# Nanobody substitutions against reactive intermediate/imine deaminase

Target, bacterial reactive intermediate/imine deaminase: MARPGSSGLARVILFLSGQIGNVPGTRQLADTGIAGQTRQALDNITAVLTSAGSSLDRAVKCTVFLADIKDYAAMNIVYATYFPKDPPARSMVAGSGLALGARVEIECLAVAGS

Starting nanobody, numbered sequentially along the chain: QVQLVESGGGLVQPGGSLRLSCAASGFTISRRVMSWVRQAPGEGFEWVSSIYPDGSVYDGDSAKGRFTTSRDDAKNTLYLQMSNLQPEDTGVYYCATSDDEDGGDGGVSWGQGTQVTVSS

Predicted starting complex, target first:
Amino acid sequence: MARPGSSGLARVILFLSGQIGNVPGTRQLADTGIAGQTRQALDNITAVLTSAGSSLDRAVKCTVFLADIKDYAAMNIVYATYFPKDPPARSMVAGSGLALGARVEIECLAVAGS
Amino acid sequence: QVQLVESGGGLVQPGGSLRLSCAASGFTISRRVMSWVRQAPGEGFEWVSSIYPDGSVYDGDSAKGRFTTSRDDAKNTLYLQMSNLQPEDTGVYYCATSDDEDGGDGGVSWGQGTQVTVSS
Repeated sequence: MARPGSSGLARVILFLSGQIGNVPGTRQLADTGIAGQTRQALDNITAVLTSAGSSLDRAVKCTVFLADIKDYAAMNIVYATYFPKDPPARSMVAGSGLALGARVEIECLAVAGS
Repeated sequence: QVQLVESGGGLVQPGGSLRLSCAASGFTISRRVMSWVRQAPGEGFEWVSSIYPDGSVYDGDSAKGRFTTSRDDAKNTLYLQMSNLQPEDTGVYYCATSDDEDGGDGGVSWGQGTQVTVSS
């Protein structure tokens, strides 16, 4: 697709920074629990994508970082509600810690443009 | 091929008990993480509990001390025994399993749910 003369739209890939479940505009986690943090992280991603002219259903790859692998089942239940159809490709890694003591961090790539 | 069918919901008074069942077919429940999830009216989904293949059970905050998750491997059935039910426990209760336990694309198979209503 071409952009000159406003006759077409270019398709681009957005590379988002990883998002944790902080309250937007603050350094405070929205919830102490994994389910609430997962919800907020995905809401934060949605807000970033929307502001960039995209949406969660245009995500093509996400990576999930867990502080503890035992949180996987609870995280995944919430995560799945955000991708009811055609979920993006996903990698998942469990480690020893995340920013602000978060239990989850999610990083997505998405398509923007028409 | 994966099917999950919940049953055992109903109307109870505060302090009452219910036992939910989830009959599974198309896979062996002892080989997957099985979860109970609920959704109150107007709310998002709340994780209730999970049971892992090795039999370990992990409970969400709302379930600790009141709900017991178990399974019968011979019947391929997951159970949730709920006691001391309160109005805030009202909602639709689902059993669920990840399509890929090791992290795949995050797909989840859900049952249709069974309604639990706690009111006087």

All structures and binding outcomes here are computational predictions, and none has been measured.

## CDR3 and CDR1

Q: What do A96G, S98L and D100R do in the starting design's CDR3?

A: They are predicted to impair binding. Originally, S98 hydrogen-bonds to target N76, D100 makes a backbone hydrogen bond with target Y72, and A96 grazes target I77. The variant cannot be placed reliably. Leucine lacks serine's hydroxyl, which may contribute, and the starting design stays.

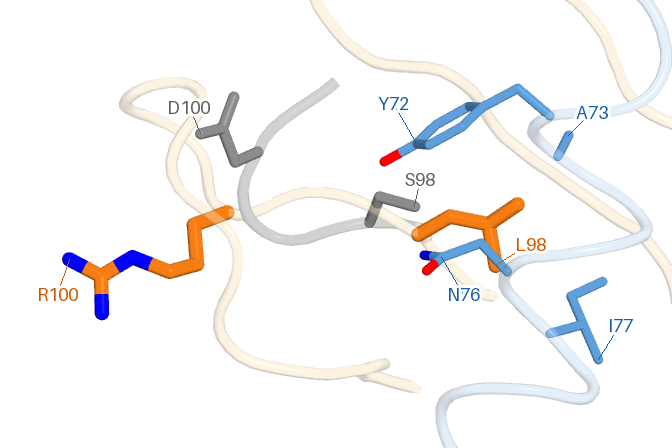
S98L and D100R near target Y72, A73, N76 and I77, with old side chains gray, new ones orange and target residues blue. Dashes in these pictures mark polar contacts in a single prediction; the description keeps to bonds found in a majority of the models.

Q: How does S35F in CDR1 fare with S98H and G106E in CDR3?

A: This step underperforms in silico. Beforehand, S35 rests against target I77, S98 bonds to target N76, and G106 skims target N76, A80 and R90. No dependable pose emerges afterward, perhaps because larger side chains crowd the target helix.

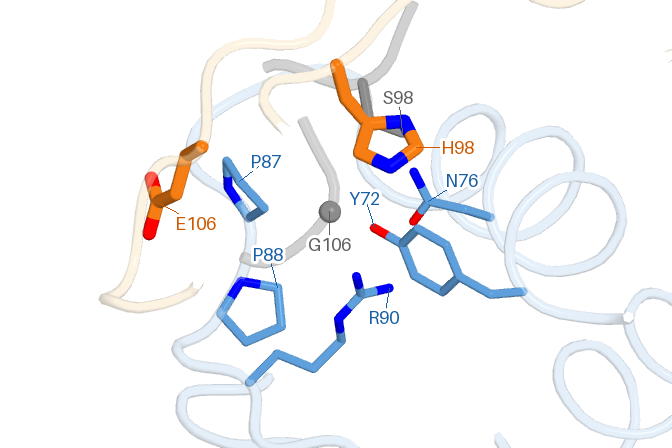
S98H and G106E overlaid on the earlier pose, with target Y72, N76, P87 and R90.

Q: What follows from G104D alone in CDR3?

A: It is predicted to improve binding and is carried forward. The glycine's backbone hydrogen bond with target R90 disappears, and the aspartate finds no lasting partner. However, the nanobody shifts, bringing its V33, V37 and F45 against target A74, T81 and P84, respectively. The benefit plausibly comes from this added packing.

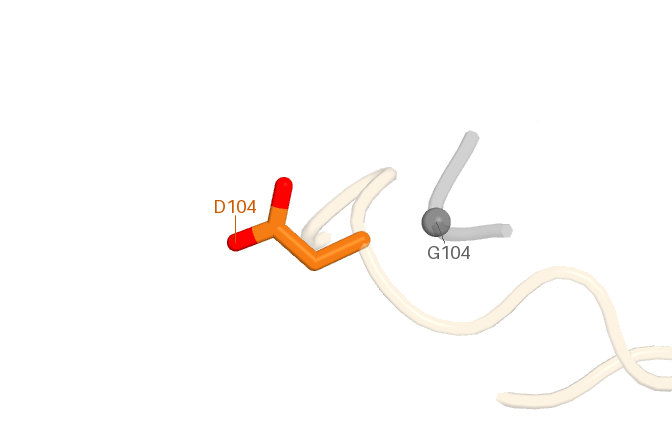
G104D with the old binder overlaid on the new pose and no target residue close enough to draw.

Q: With D104 in place, what about V33N in CDR1 plus A96L and G107R in CDR3?

A: The variant is inferior by the score to the best design so far. It binds in a different modelled pose, with position 33 trading target A73 and A74 for Y72. L96 and R107, replacing residues with only faint contacts, lie against target I77 and P87, respectively. Polar asparagine may suit the two alanines poorly, though this step does not isolate it.

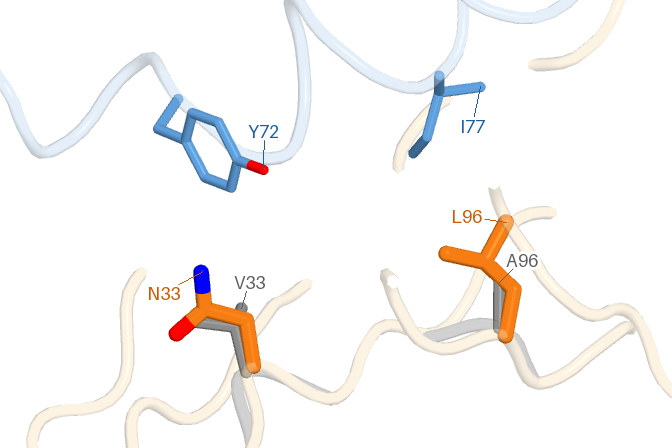
V33N and A96L near target Y72 and I77, with the old binder overlaid on the new pose.

## Side chains along the target helix

Q: What happens when V108W enlarges a CDR3 side chain?

A: It is predicted to diminish binding sharply. V108 nestles against target N76, I77 and A80, whereas the tryptophan variant has no reliable placement. The indole ring is probably too bulky for this spot.

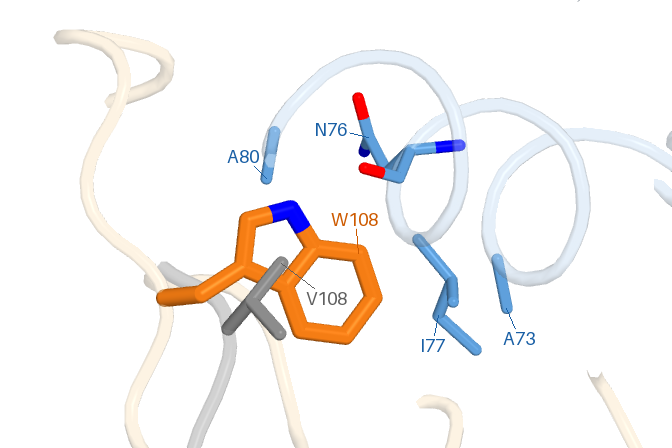
V108W beside target A73, N76, I77 and A80.

Q: And when V33A shortens a CDR1 side chain?

A: The design is far inferior by the score. V33 covers target A73 and A74, and with alanine the complex cannot be modelled confidently. Such small target residues likely need valine's branched side chain to reach them.

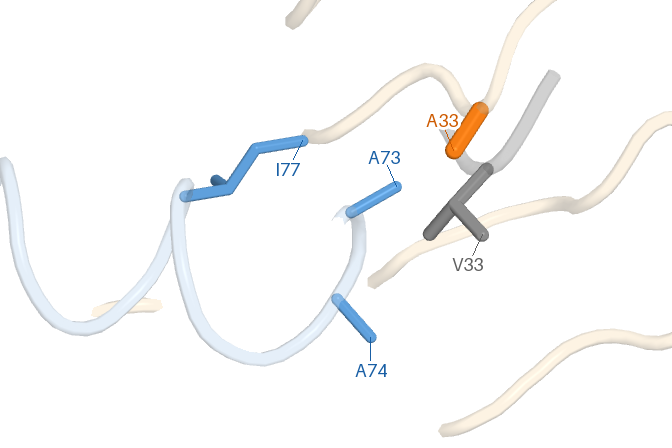
V33A beside target A73, A74 and I77.

Q: How do A96V, T97S and G107Q affect CDR3?

A: Together they underperform badly in silico. A96 and T97 only brush target I77, as G107 does target N76, yet the variant yields no trustworthy pose. These light contacts do not explain so large a drop.

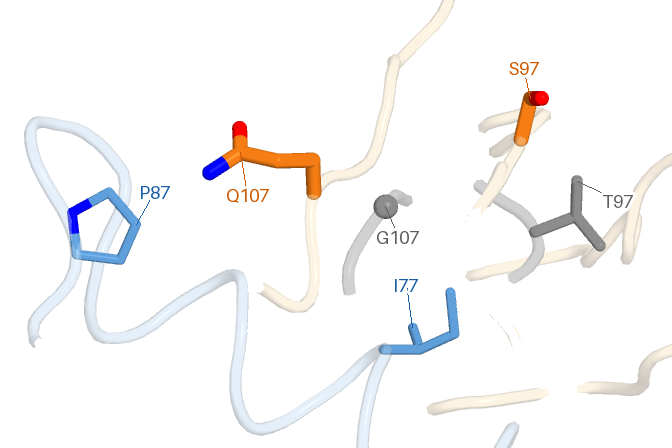
G107Q and T97S with target I77 and P87.

## CDR3 and its neighboring loops

Q: What does reversing a CDR3 charge with D105R do?

A: It is predicted to impair binding. D105 has no consistent partner, while R105 just reaches target P87 and R90. The pose shifts: binder V37 and W47 meet target I77 and A74, and binder Y52 bonds to the backbone of target K70, but the packing gained with G104D is lost. Repulsion from target R90 is one possible cause.

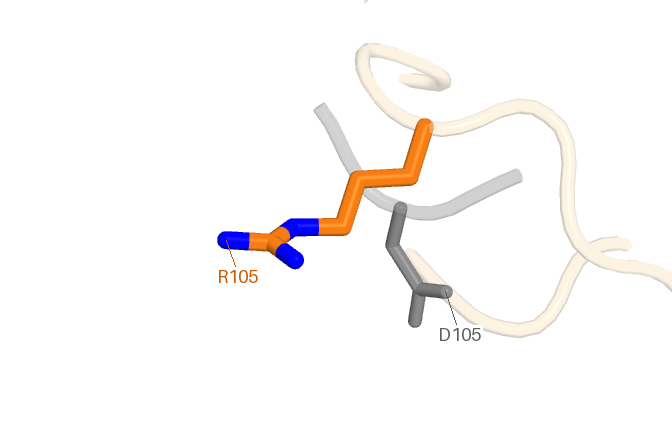
D105R with the old binder superimposed on the new pose and no target residue within drawing range.

Q: What comes of Y58F in CDR2 with E101R and G107K in CDR3?

A: The combination is inferior by the score. Position 58 moves from target G33 to K70, position 101 loses its light touch on target Y72, and position 107 still grazes target N76. In the framework, W110 gains target T81, but F45 leaves target P84 and D61 loses its salt bridge with target R39. Those losses may outweigh the gain.

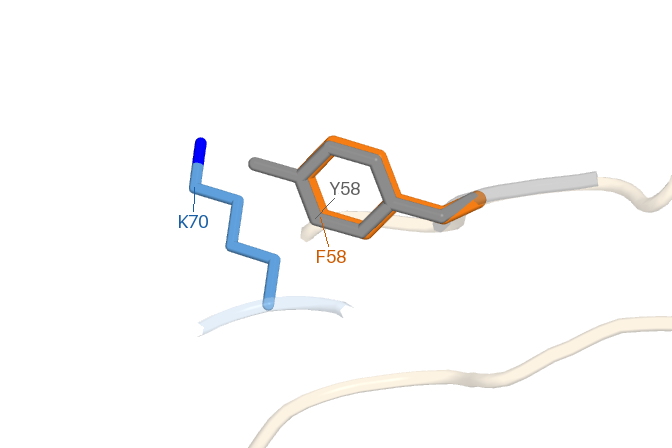
Y58F near target K70, with the old binder overlaid on the new pose.

Q: How does S35H in CDR1 combine with S98W and G106K in CDR3?

A: This step is predicted to impair binding severely. Both serines sit against target I77, and S98 also meets target A73 and hydrogen-bonds to N76. G106 skims target Y72, N76 and R90. The variant has no credible pose, again suggesting little room for rings where the serines sit.

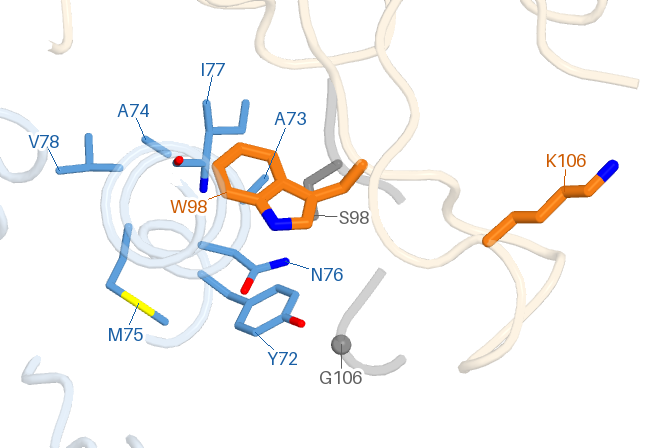
S98W and G106K overlaid on the earlier pose, along target Y72 through V78.

Q: What about Y52E in CDR2 with D102G and D105E in CDR3?

A: They are predicted to boost binding greatly, and all three join G104D in the best design so far. Y52 leans on target A74, whereas E52 only brushes target I34 and A74. Position 102 has no stable contact either way, E105 just reaches target R90, and binder V108 loses target I77. The contacts do not explain the gain, although glycine's flexibility or glutamate's attraction to target R90 might contribute.

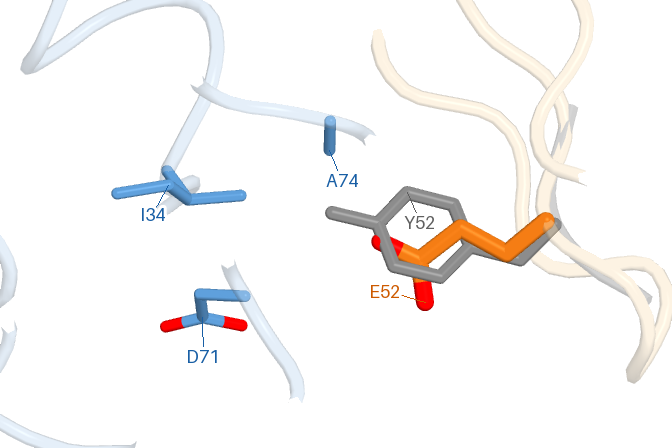
Y52E with target I34, D71 and A74.

## Around target Y72 and R90

Q: On this background, what does G103T do in CDR3?

A: Predicted binding is about unchanged, so it is not kept. A faint contact with target Y72 becomes a backbone hydrogen bond. Meanwhile, binder D104 loses the backbone bond it has by now formed with target R90, so the effects may cancel.

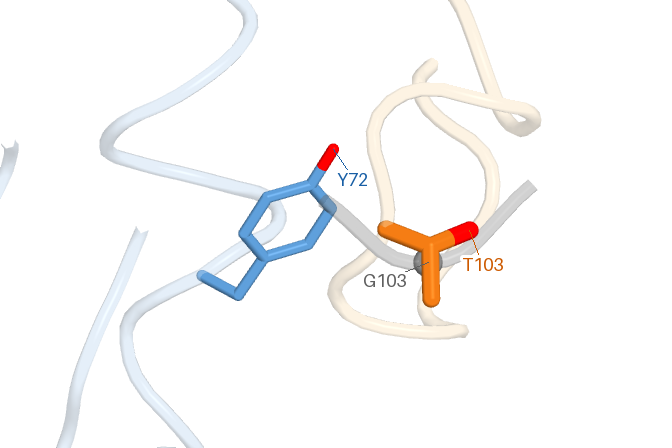
G103T beside target Y72.

Q: How does S35I in CDR1 fare with D104Y and G106Q in CDR3?

A: It underperforms by a wide margin in silico. Position 35 keeps target I77, position 104 switches its backbone bond from target R90 to Y72, and Q106 lies against target R90, where glycine skimmed Y72 and N76. In the shifted pose, binder W110 gains target T81, but binder S98 loses target A73, N76 and I77. Dislodging that serine may be the main cost.

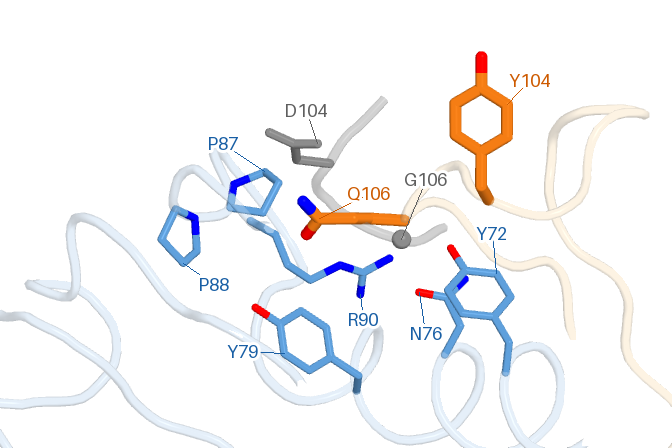
D104Y and G106Q near target Y72, N76, P87 and R90, with the old binder overlaid on the new pose.

Q: What is the effect of E105P in CDR3?

A: It is roughly level by the score, and E105 stays. Glutamate only grazes target R90, while proline settles against target Y79, P87 and R90. The extra packing may be offset by lost charge or a constrained backbone.

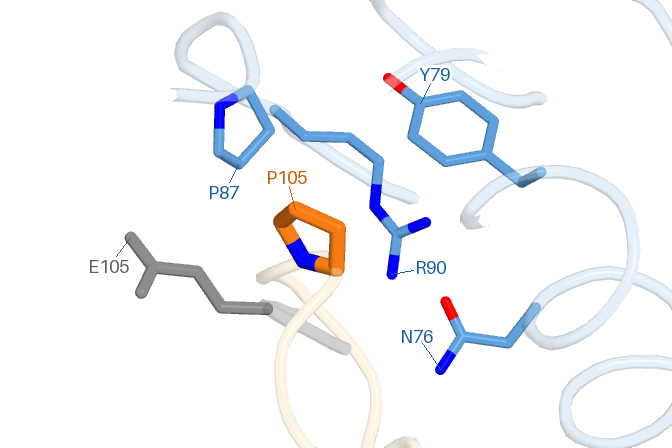
E105P among target N76, Y79, P87 and R90.

Q: What happens with S50D in CDR2 plus G103T and G106S in CDR3?

A: The variant outperforms the best design so far in silico, and all three are kept. D50 retains a light touch on target A35 and adds one on A74. T103 makes a backbone hydrogen bond with target R90, while S106 gives up glycine's faint contacts. Elsewhere, binder G102 gains a backbone bond with target Y72, and binder E105 and V108 gain target A80 and I77, respectively. G103T alone is neutral, so the other substitutions probably help reseat the loop.

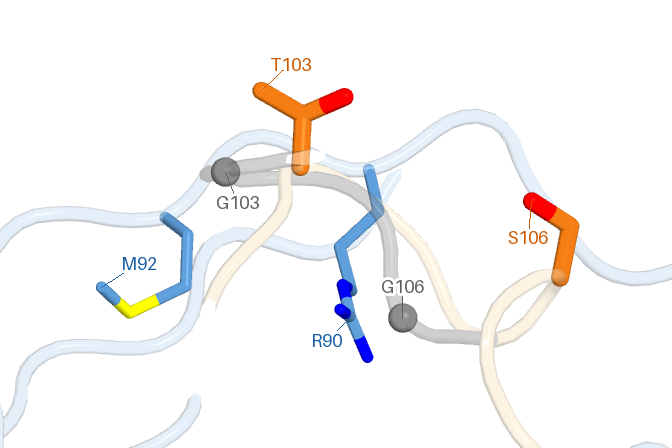
G103T and G106S near target R90 and M92, with the old binder overlaid on the new pose.

Q: From there, what do E105R, G107R and V108L do in CDR3?

A: They are predicted to diminish binding steeply and are discarded. Position 105 loses target Y79, A80 and P87, and neither arginine finds a steady partner. L108 keeps target I77 and A80 but loses N76. Binder S106 gains target Y72, yet G102, T103 and D104 each lose a backbone bond to the target. Added positive charge may unsettle the loop.

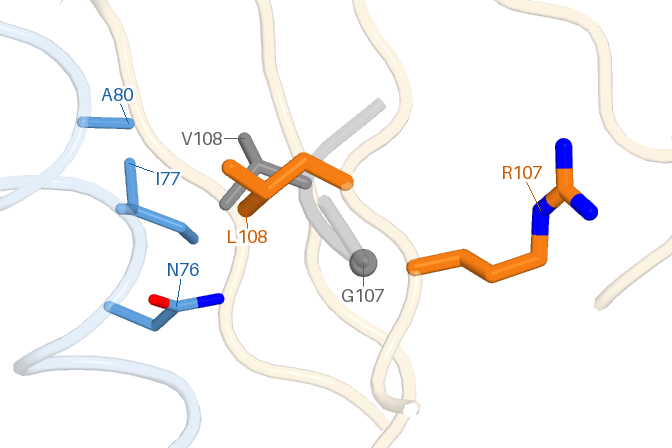
V108L and G107R with target N76, I77 and A80.

## The whole interface

The overall best design carries S50D, Y52E, D102G, G103T, G104D, D105E and G106S. It is far superior to the start by the score, and its interface is confidently predicted.

Its sequence: QVQLVESGGGLVQPGGSLRLSCAASGFTISRRVMSWVRQAPGEGFEWVSDIEPDGSVYDGDSAKGRFTTSRDDAKNTLYLQMSNLQPEDTGVYYCATSDDEGTDESGVSWGQGTQVTVSS

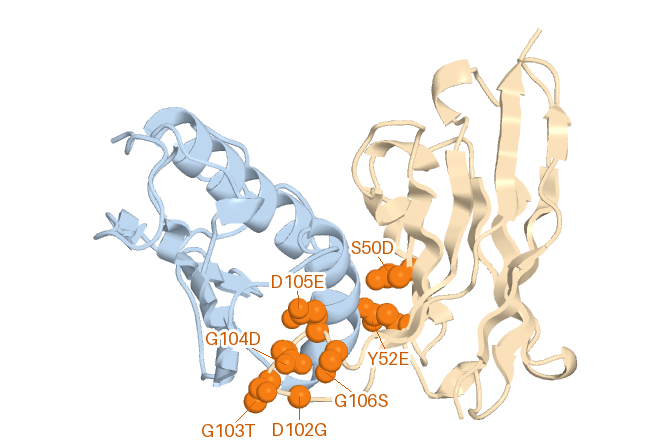
The final complex, with the target pale blue, the binder pale orange and side chains that differ from the start as orange spheres.

The predictions favor compact side chains against the target helix. Binder V33 covers target A73 and A74, and binder V108 fits target N76, I77 and A80. Alanine at 33 and tryptophan at 108 are each very costly alone. Serine suits binder positions 35 and 98 against target I77, with S98 also bonding to target N76. Every larger replacement there fares worse, though always alongside other substitutions.

Around this center, the modelled interface uses hydrophobic and aromatic binder residues: V37 and F45 on target T81, F45 also on target P84, W47 on target A35, G36 and V78, and Y58 on target G33. Acidic binder D61 pairs with target R39.

In CDR3, the predictions favor backbone hydrogen bonds from positions 102 to 104 to target Y72 and R90, with aspartate at 104 and glutamate at 105, where proline scores similarly in an earlier design. They disfavor added arginine or lysine in this loop, although only D105R tests that alone. Above all, they favor preserving the existing packing, since new contacts often fail to make up for displaced ones.